Chorismate mutase is the enzyme that converts chorismate to prephenate in aromatic amino acid biosynthesis. The site addressed by this 77-residue minibinder was a largely helical patch with a few adjoining loop residues.

Target sequence: MNTKVRGIRGAISVEENTKEAIWKATRQLLLAMVQANQVSTDDIASIFFAITKDLNQAFPARAARQLGWHHVPLLDVQEAAAPDLPRIIRVMMHVNTSKSQDEIVHVYLGEAIKLRPDLAESKQ

Starting binder sequence: NNSSSSGKRKRKTVSLDADFDLEELIPILAYKIEDFARKNGIKNVDVKKAKKIAKKKIKKAPKKDGKIIVDVEIKVN

Here is the predicted structure of the unmutated complex.
Amino acid sequence: MNTKVRGIRGAISVEENTKEAIWKATRQLLLAMVQANQVSTDDIASIFFAITKDLNQAFPARAARQLGWHHVPLLDVQEAAAPDLPRIIRVMMHVNTSKSQDEIVHVYLGEAIKLRPDLAESKQ
Amino acid sequence: NNSSSSGKRKRKTVSLDADFDLEELIPILAYKIEDFARKNGIKNVDVKKAKKIAKKKIKKAPKKDGKIIVDVEIKVN
């Protein structure tokens, strides 16, 4: 009924620094995010991809085109230089949806499960 | 109810990249089936059923010019 803009967070680890591995991991993450939130590609306003420096063989955004998402606005950015987890692709997806913020399912795959808010509690 | 199966049917042709392996193609097509159903007013989409349909369709589909062409049909209440 009332559509709103919501952010969906995602992250996935990549097994090796190759374009094939980067794109395959990114496709898996994107599909998981849209399936978990029942998002139509027509309702995706933007996707931002943040990639760690040790993944430099491809732009993850290409994976969205490989899925046929030709009209979705995409932007690749460099991940902040914090020495946290190696070979991570993080995604921020903005969607038009009627879901409330607590109904949004954020998706963490592979080693990136360590980045979940409930698992990444501050030790400080 | 068996009598409700006479509802309207909607069809869509989906083109898939034949370079992806079967393990990856199934979830891609399943998502497209789910999305097609939701766009036609089906609120409680059966994810397991979508995967089954996707698997059957991909195994039978012809490959031509690097593409797999699949026809998808759903019933709208």

The target's helices contributed K24, R27, L31, V34, Q35, T41, D42, Q66 and L67, and its loops Q38, V39, S40 and W69. All structures and binding effects here were computed, and none was tested experimentally. Substitutions always refer to the binder, and the starting design served as the first lead.

## Variant 1: F20Y

F20Y left predicted affinity about the same. In the binder's loop, F20 lay against target R27 and Q66, while tyrosine retained only R27. The added hydroxyl brought no evident benefit, and the lead stayed as it was.

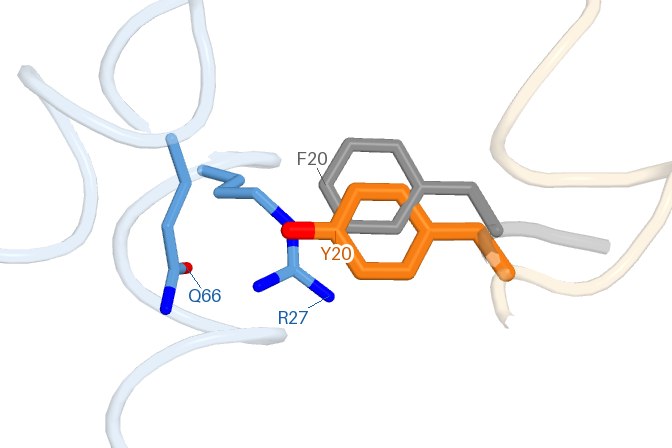
F20Y beside target R27 and Q66, with the old side chain in gray, the new one in orange and target residues in blue. The close-ups each come from a single predicted structure, whose polar contacts are dashed; some don't hold up in repeat predictions, and the text doesn't count them.

## Variant 2: E24K

E24K was predicted to diminish binding sharply. E24, in the binder's first helix, had formed a salt bridge with target R27, and with lysine no reliable binding mode emerged. Reversing the charge probably turned attraction into repulsion.

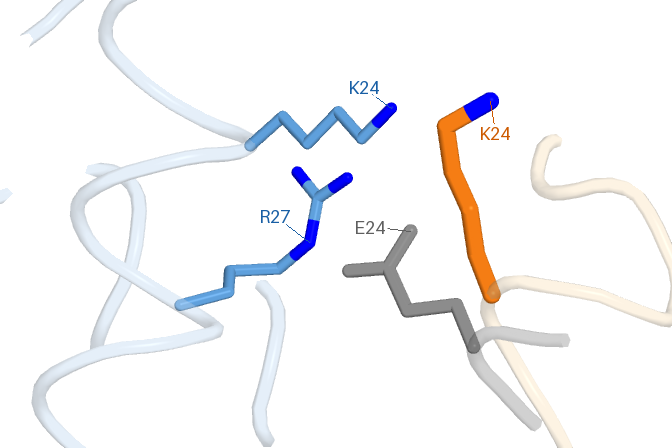
E24K with target K24 and R27.

## Variant 3: E34K

With E34K, the modelled interaction got much weaker. E34, further along the first helix, only grazed target Q35, and lysine found no consistent partner. A positive charge may be unwelcome here, but so small a contact change did not explain the drop.

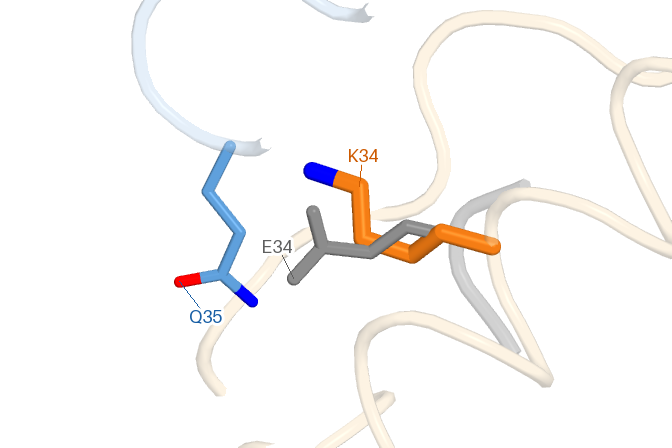
E34K with target Q35.

## Variant 4: E24A

Predicted affinity was far lower with E24A. Alanine could not form the salt bridge to target R27, and the binder's placement again became uncertain. Since a neutral residue also fared badly, losing the carboxylate was probably damaging even without repulsion.

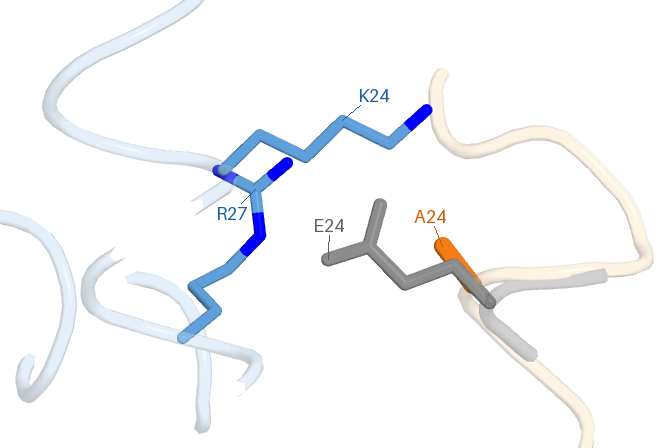
E24A overlaid on the earlier design's pose, with target K24 and R27.

## Variant 5: F20Y and P27A

Together, F20Y and P27A were predicted to boost binding. Binder Y20 again touched target R27 without Q66. In the first helix, P27 had brushed target Q35, and alanine brushed both L31 and Q35. Binder Y31 gained packing with target W69, and binder E34 and D35 gained hydrogen bonds to target Q35 and T41 respectively, although D35 stopped packing against S40.

Because F20Y alone had been neutral, P27A was the likely source of the gain. Proline lacks a backbone NH, so replacing it may have let the helix sit better. This pair became the current lead.

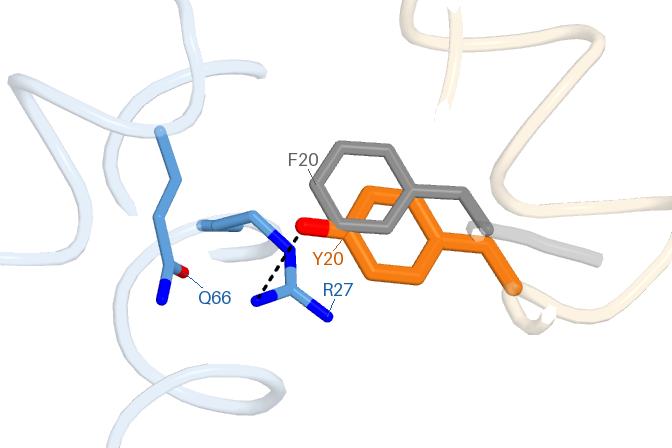
The F20Y substitution with target R27 and Q66.

## Variant 6: A30L

A30L made the modelled interaction weaker. Like alanine, leucine at this first-helix position only skimmed target Q35, and neighboring binder Y31 lost its packing there. The extra bulk may have disturbed the local fit.

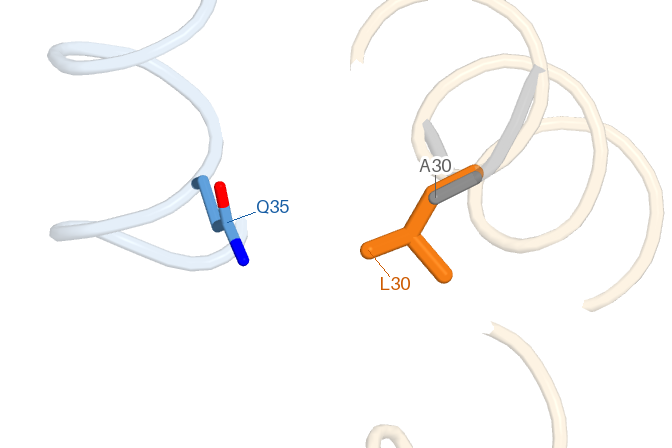
A30L with target Q35.

## Variant 7: I28V

I28V lowered predicted affinity. From the first helix, I28 reached the target's hydrophobic L31 and L67, whereas the shorter valine reached only L67. Reduced nonpolar contact was a possible cause, though one substitution could not establish a size requirement.

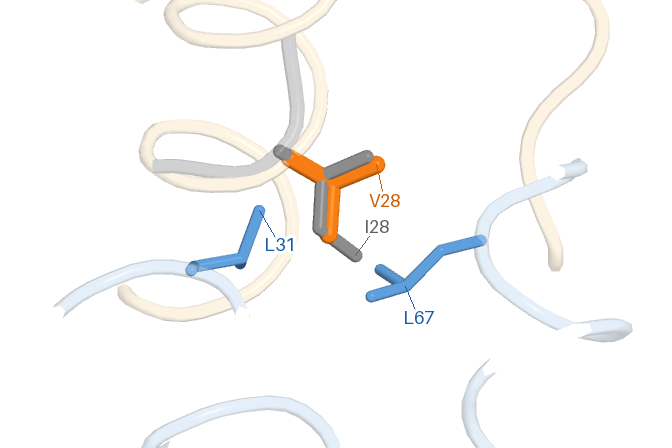
I28V with target L31 and L67.

## Variant 8: Y31Q

Y31Q made little difference to predicted binding. Midway along the first helix, Y31 rested against target L31, V34, Q35, T41 and W69 and hydrogen-bonded to the backbone of V39 and T41. Glutamine kept the L31 and W69 packing and hydrogen-bonded to W69. The ring appeared replaceable, but the current lead kept tyrosine.

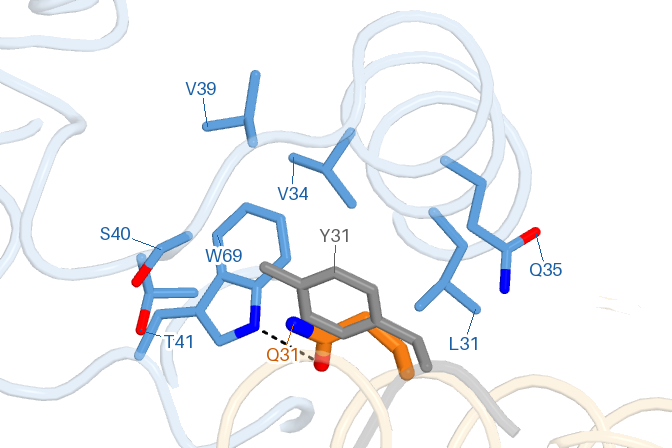
Y31Q with target L31, V34, Q35, V39, S40, T41 and W69.

## Variant 9: Y31R

Y31R was predicted to diminish binding greatly. Tyrosine's packing and backbone hydrogen bonds gave way to a complex with no dependable arrangement. A long, charged side chain was probably hard to accommodate beside target L31 and V34.

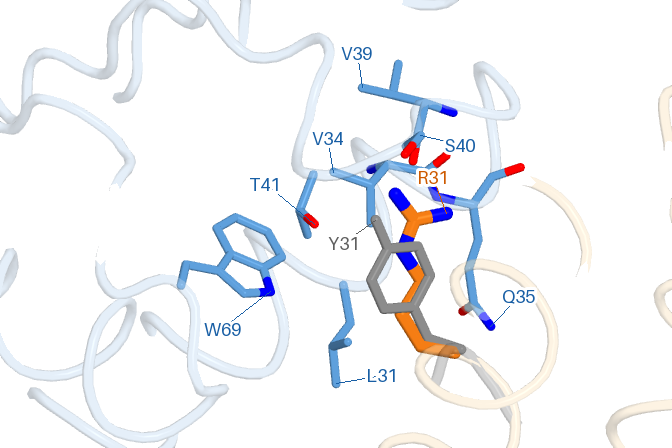
Y31R overlaid on the earlier design's pose, with target L31, V34, Q35, V39, S40, T41 and W69.

## Variant 10: D21I

The modelled interaction became far weaker with D21I. Binder loop residue D21 had formed a salt bridge with target K24, which isoleucine hardly contacted. Binder Y31, K32 and E34 also lost contacts with target W69, L67 and Q35 respectively, and new ones from binder D35, R38 and V47 did not compensate. The charge pair may have helped position the whole helix.

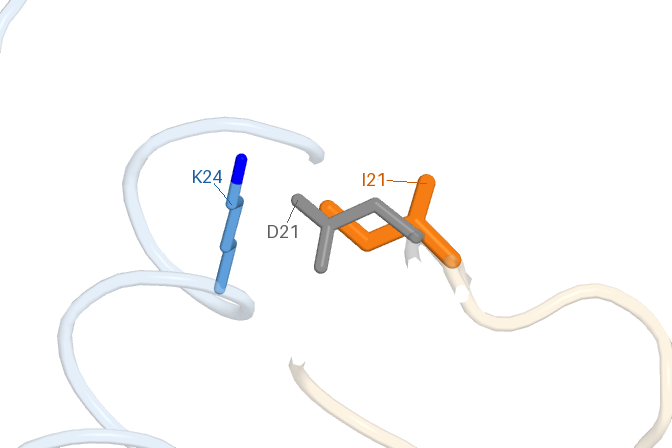
D21I with target K24.

## Variant 11: D35L

D35L gave much lower predicted affinity. D35, late in the first helix, hydrogen-bonded to target S40 and to the side chain and backbone of T41. Leucine merely leaned on S40, and binder K39 lost its contacts with target T41 and D42. This polar spot seemed to need a hydrogen-bond acceptor.

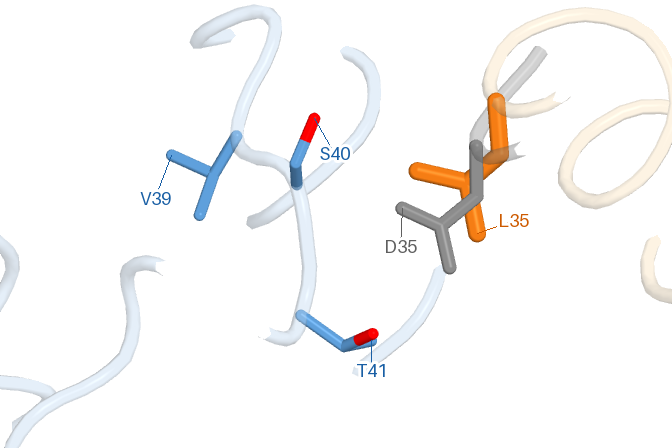
D35L with target V39, S40 and T41.

## Variant 12: K32H and D35G

Combining K32H and D35G was predicted to diminish binding severely. In the first helix, histidine preserved K32's hydrogen bond to the target L67 backbone and added packing with G68. Glycine gave up D35's hydrogen bonds to target S40 and T41, and binder Y31, E34 and R38 lost contacts too. The result with D35L made D35G the likelier culprit, but neither substitution was tried alone.

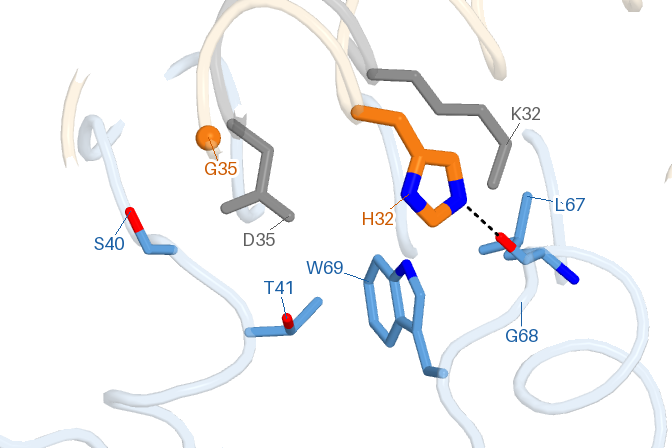
K32H and D35G with target S40, T41, L67, G68 and W69.

## Variant 13: Y20M

Predicted affinity fell with Y20M. Methionine lay against target R27 as tyrosine had, while binder K39 lost its hydrogen bond to target T41. A flat aromatic ring may suit arginine better, although the local contacts did not show why.

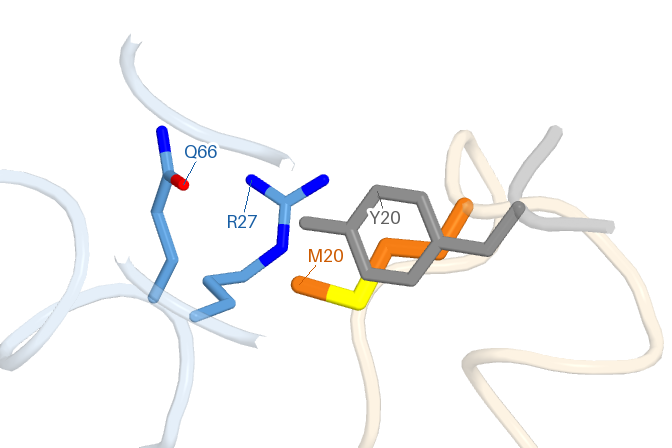
Y20M with target R27 and Q66.

## Variant 14: A30G

A30G left the modelled interaction essentially unchanged. Alanine's faint contact with target Q35 disappeared, suggesting that its methyl group contributed little. The current lead retained A30.

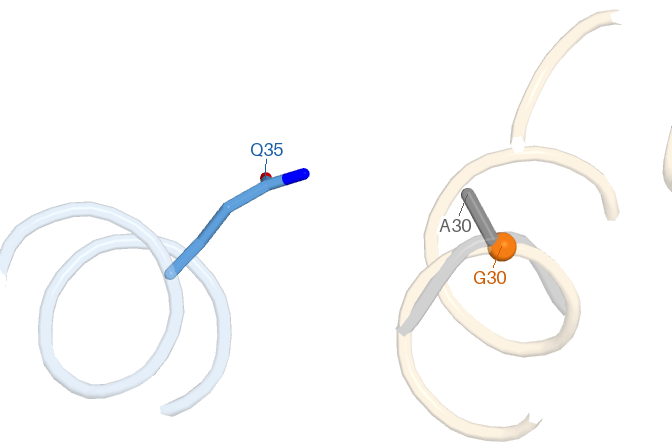
A30G with target Q35.

## Variant 15: E34F

E34F raised predicted affinity. Glutamate's hydrogen bond to target Q35 was exchanged for phenylalanine packing against the target loop at Q38 and V39. Target Q35 now hydrogen-bonded to the binder's A27 backbone and touched V47 of the second helix instead of binder Y31, while binder R38 shifted from target Q38 to S40. The ring probably covered loop surface that neither charged residue had used. This became the current lead.

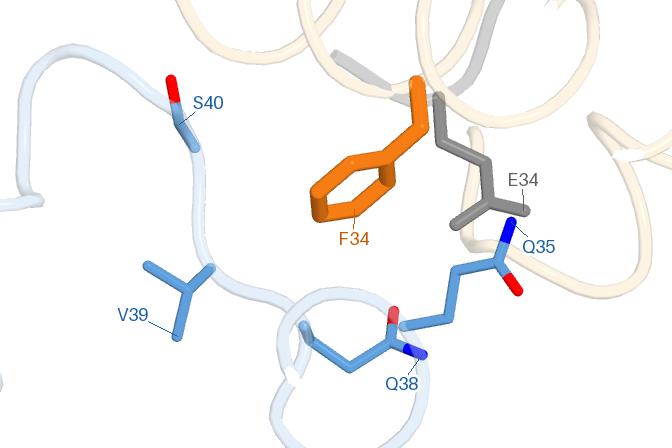
E34F with target Q35, Q38, V39 and S40.

## Variant 16: E24N and Y31F

With E24N and Y31F together, the modelled interaction got much weaker. No convincing placement remained. Asparagine removed the charge that paired with target R27, and phenylalanine lacked the hydroxyl for hydrogen bonding to the backbone of target V39 and T41. Earlier results at binder position 24 suggested that E24N could suffice, leaving the effect of Y31F unknown.

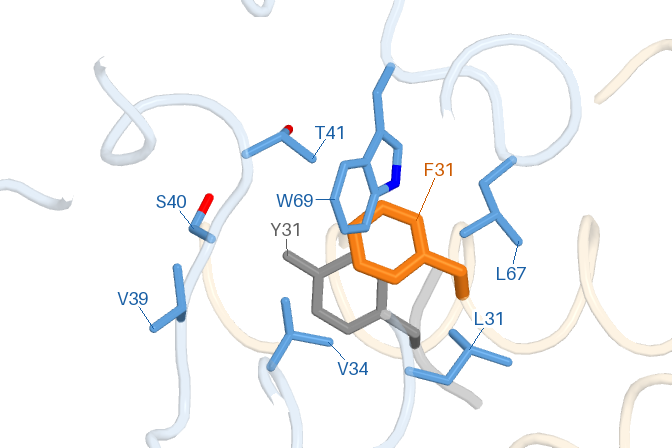
The Y31F substitution with target L31, V34, V39, S40, T41, L67 and W69.

## Variant 17: Y31Q

Y31Q, now alongside binder F34, was predicted to boost binding. Glutamine kept tyrosine's packing with target L31 and V34 and its hydrogen bond to the V39 backbone, gave up T41 and W69, and hydrogen-bonded to Q35. Binder E24 added a salt bridge to target K24 and binder F34 reached S40, while binder K39 lost target T41 and D42.

The same substitution had been neutral alongside E34, so the slimmer side chain may have let F34 settle more closely against the loop. This became the current lead.

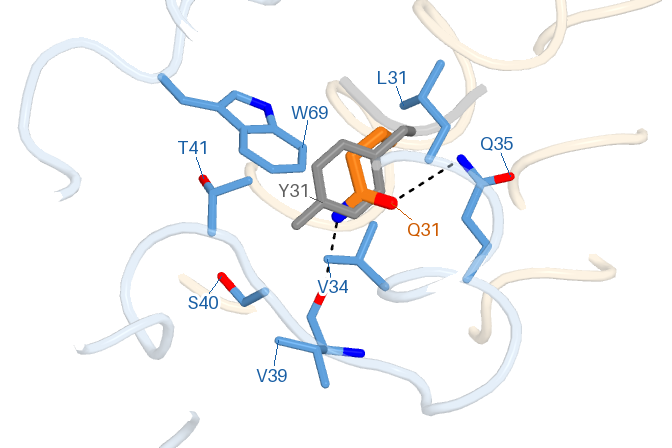
Y31Q with target L31, V34, Q35, V39, S40, T41 and W69.

## Variant 18: Q31R

Predicted affinity dropped steeply with Q31R. Arginine still packed against target L31 and V34 and hydrogen-bonded to the backbone of V34 and V39, but lost glutamine's bond to Q35. Binder R38 gained a bond to the target Q38 backbone, while binder E24, A27 and F34 lost contacts with target K24, Q35 and V39 respectively. Arginine again seemed to fit at its neighbors' expense.

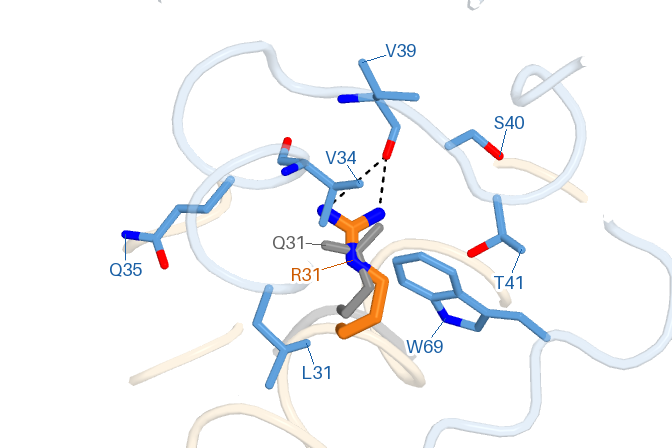
Q31R with target L31, V34, Q35, V39, S40, T41 and W69.

## Variant 19: D21E and I28A

D21E with I28A left predicted binding roughly level. Binder E21 preserved the salt bridge to target K24, while A28 only grazed target L31 and L67, where I28 had packed against L67. Binder E24 traded its bridge to target K24 for packing with R27. Either the effects offset each other or I28 mattered less in this background. The current lead was kept.

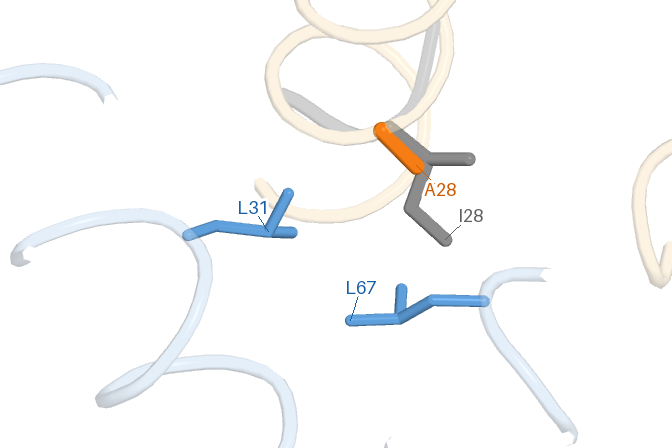
The I28A substitution with target L31 and L67.

## The resulting design

The best design was variant 17, carrying F20Y, P27A, Y31Q and E34F. Its predicted binding was far stronger than the starting design's, with a confidently modelled interface.

Final binder sequence: NNSSSSGKRKRKTVSLDADYDLEELIAILAQKIFDFARKNGIKNVDVKKAKKIAKKKIKKAPKKDGKIIVDVEIKVN

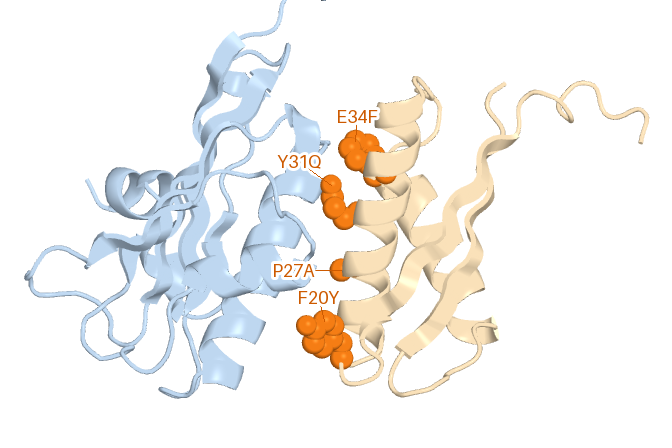
The final complex, with the target in pale blue, the binder in pale orange and side chains that differ from the start as orange spheres.

## What this target wants

The predictions favored a binder helix held by polar contacts at both ends: acidic residues at binder positions 21 and 24 facing target K24 and R27, and aspartate at 35 hydrogen-bonding to target S40 and T41. Between them, they favored alanine over proline at binder position 27, glutamine at 31 against target L31, V34 and Q35, and phenylalanine at 34 over the target's Q38–S40 loop. Glutamine's advantage appeared only once that phenylalanine was present.

Elsewhere on the binder, they favored an aromatic residue at 20, a small one at 30 and, less firmly, isoleucine at 28. They argued against removing the acids at 21, 24 or 35, and against arginine at 31, lysine at 34 or leucine at 30.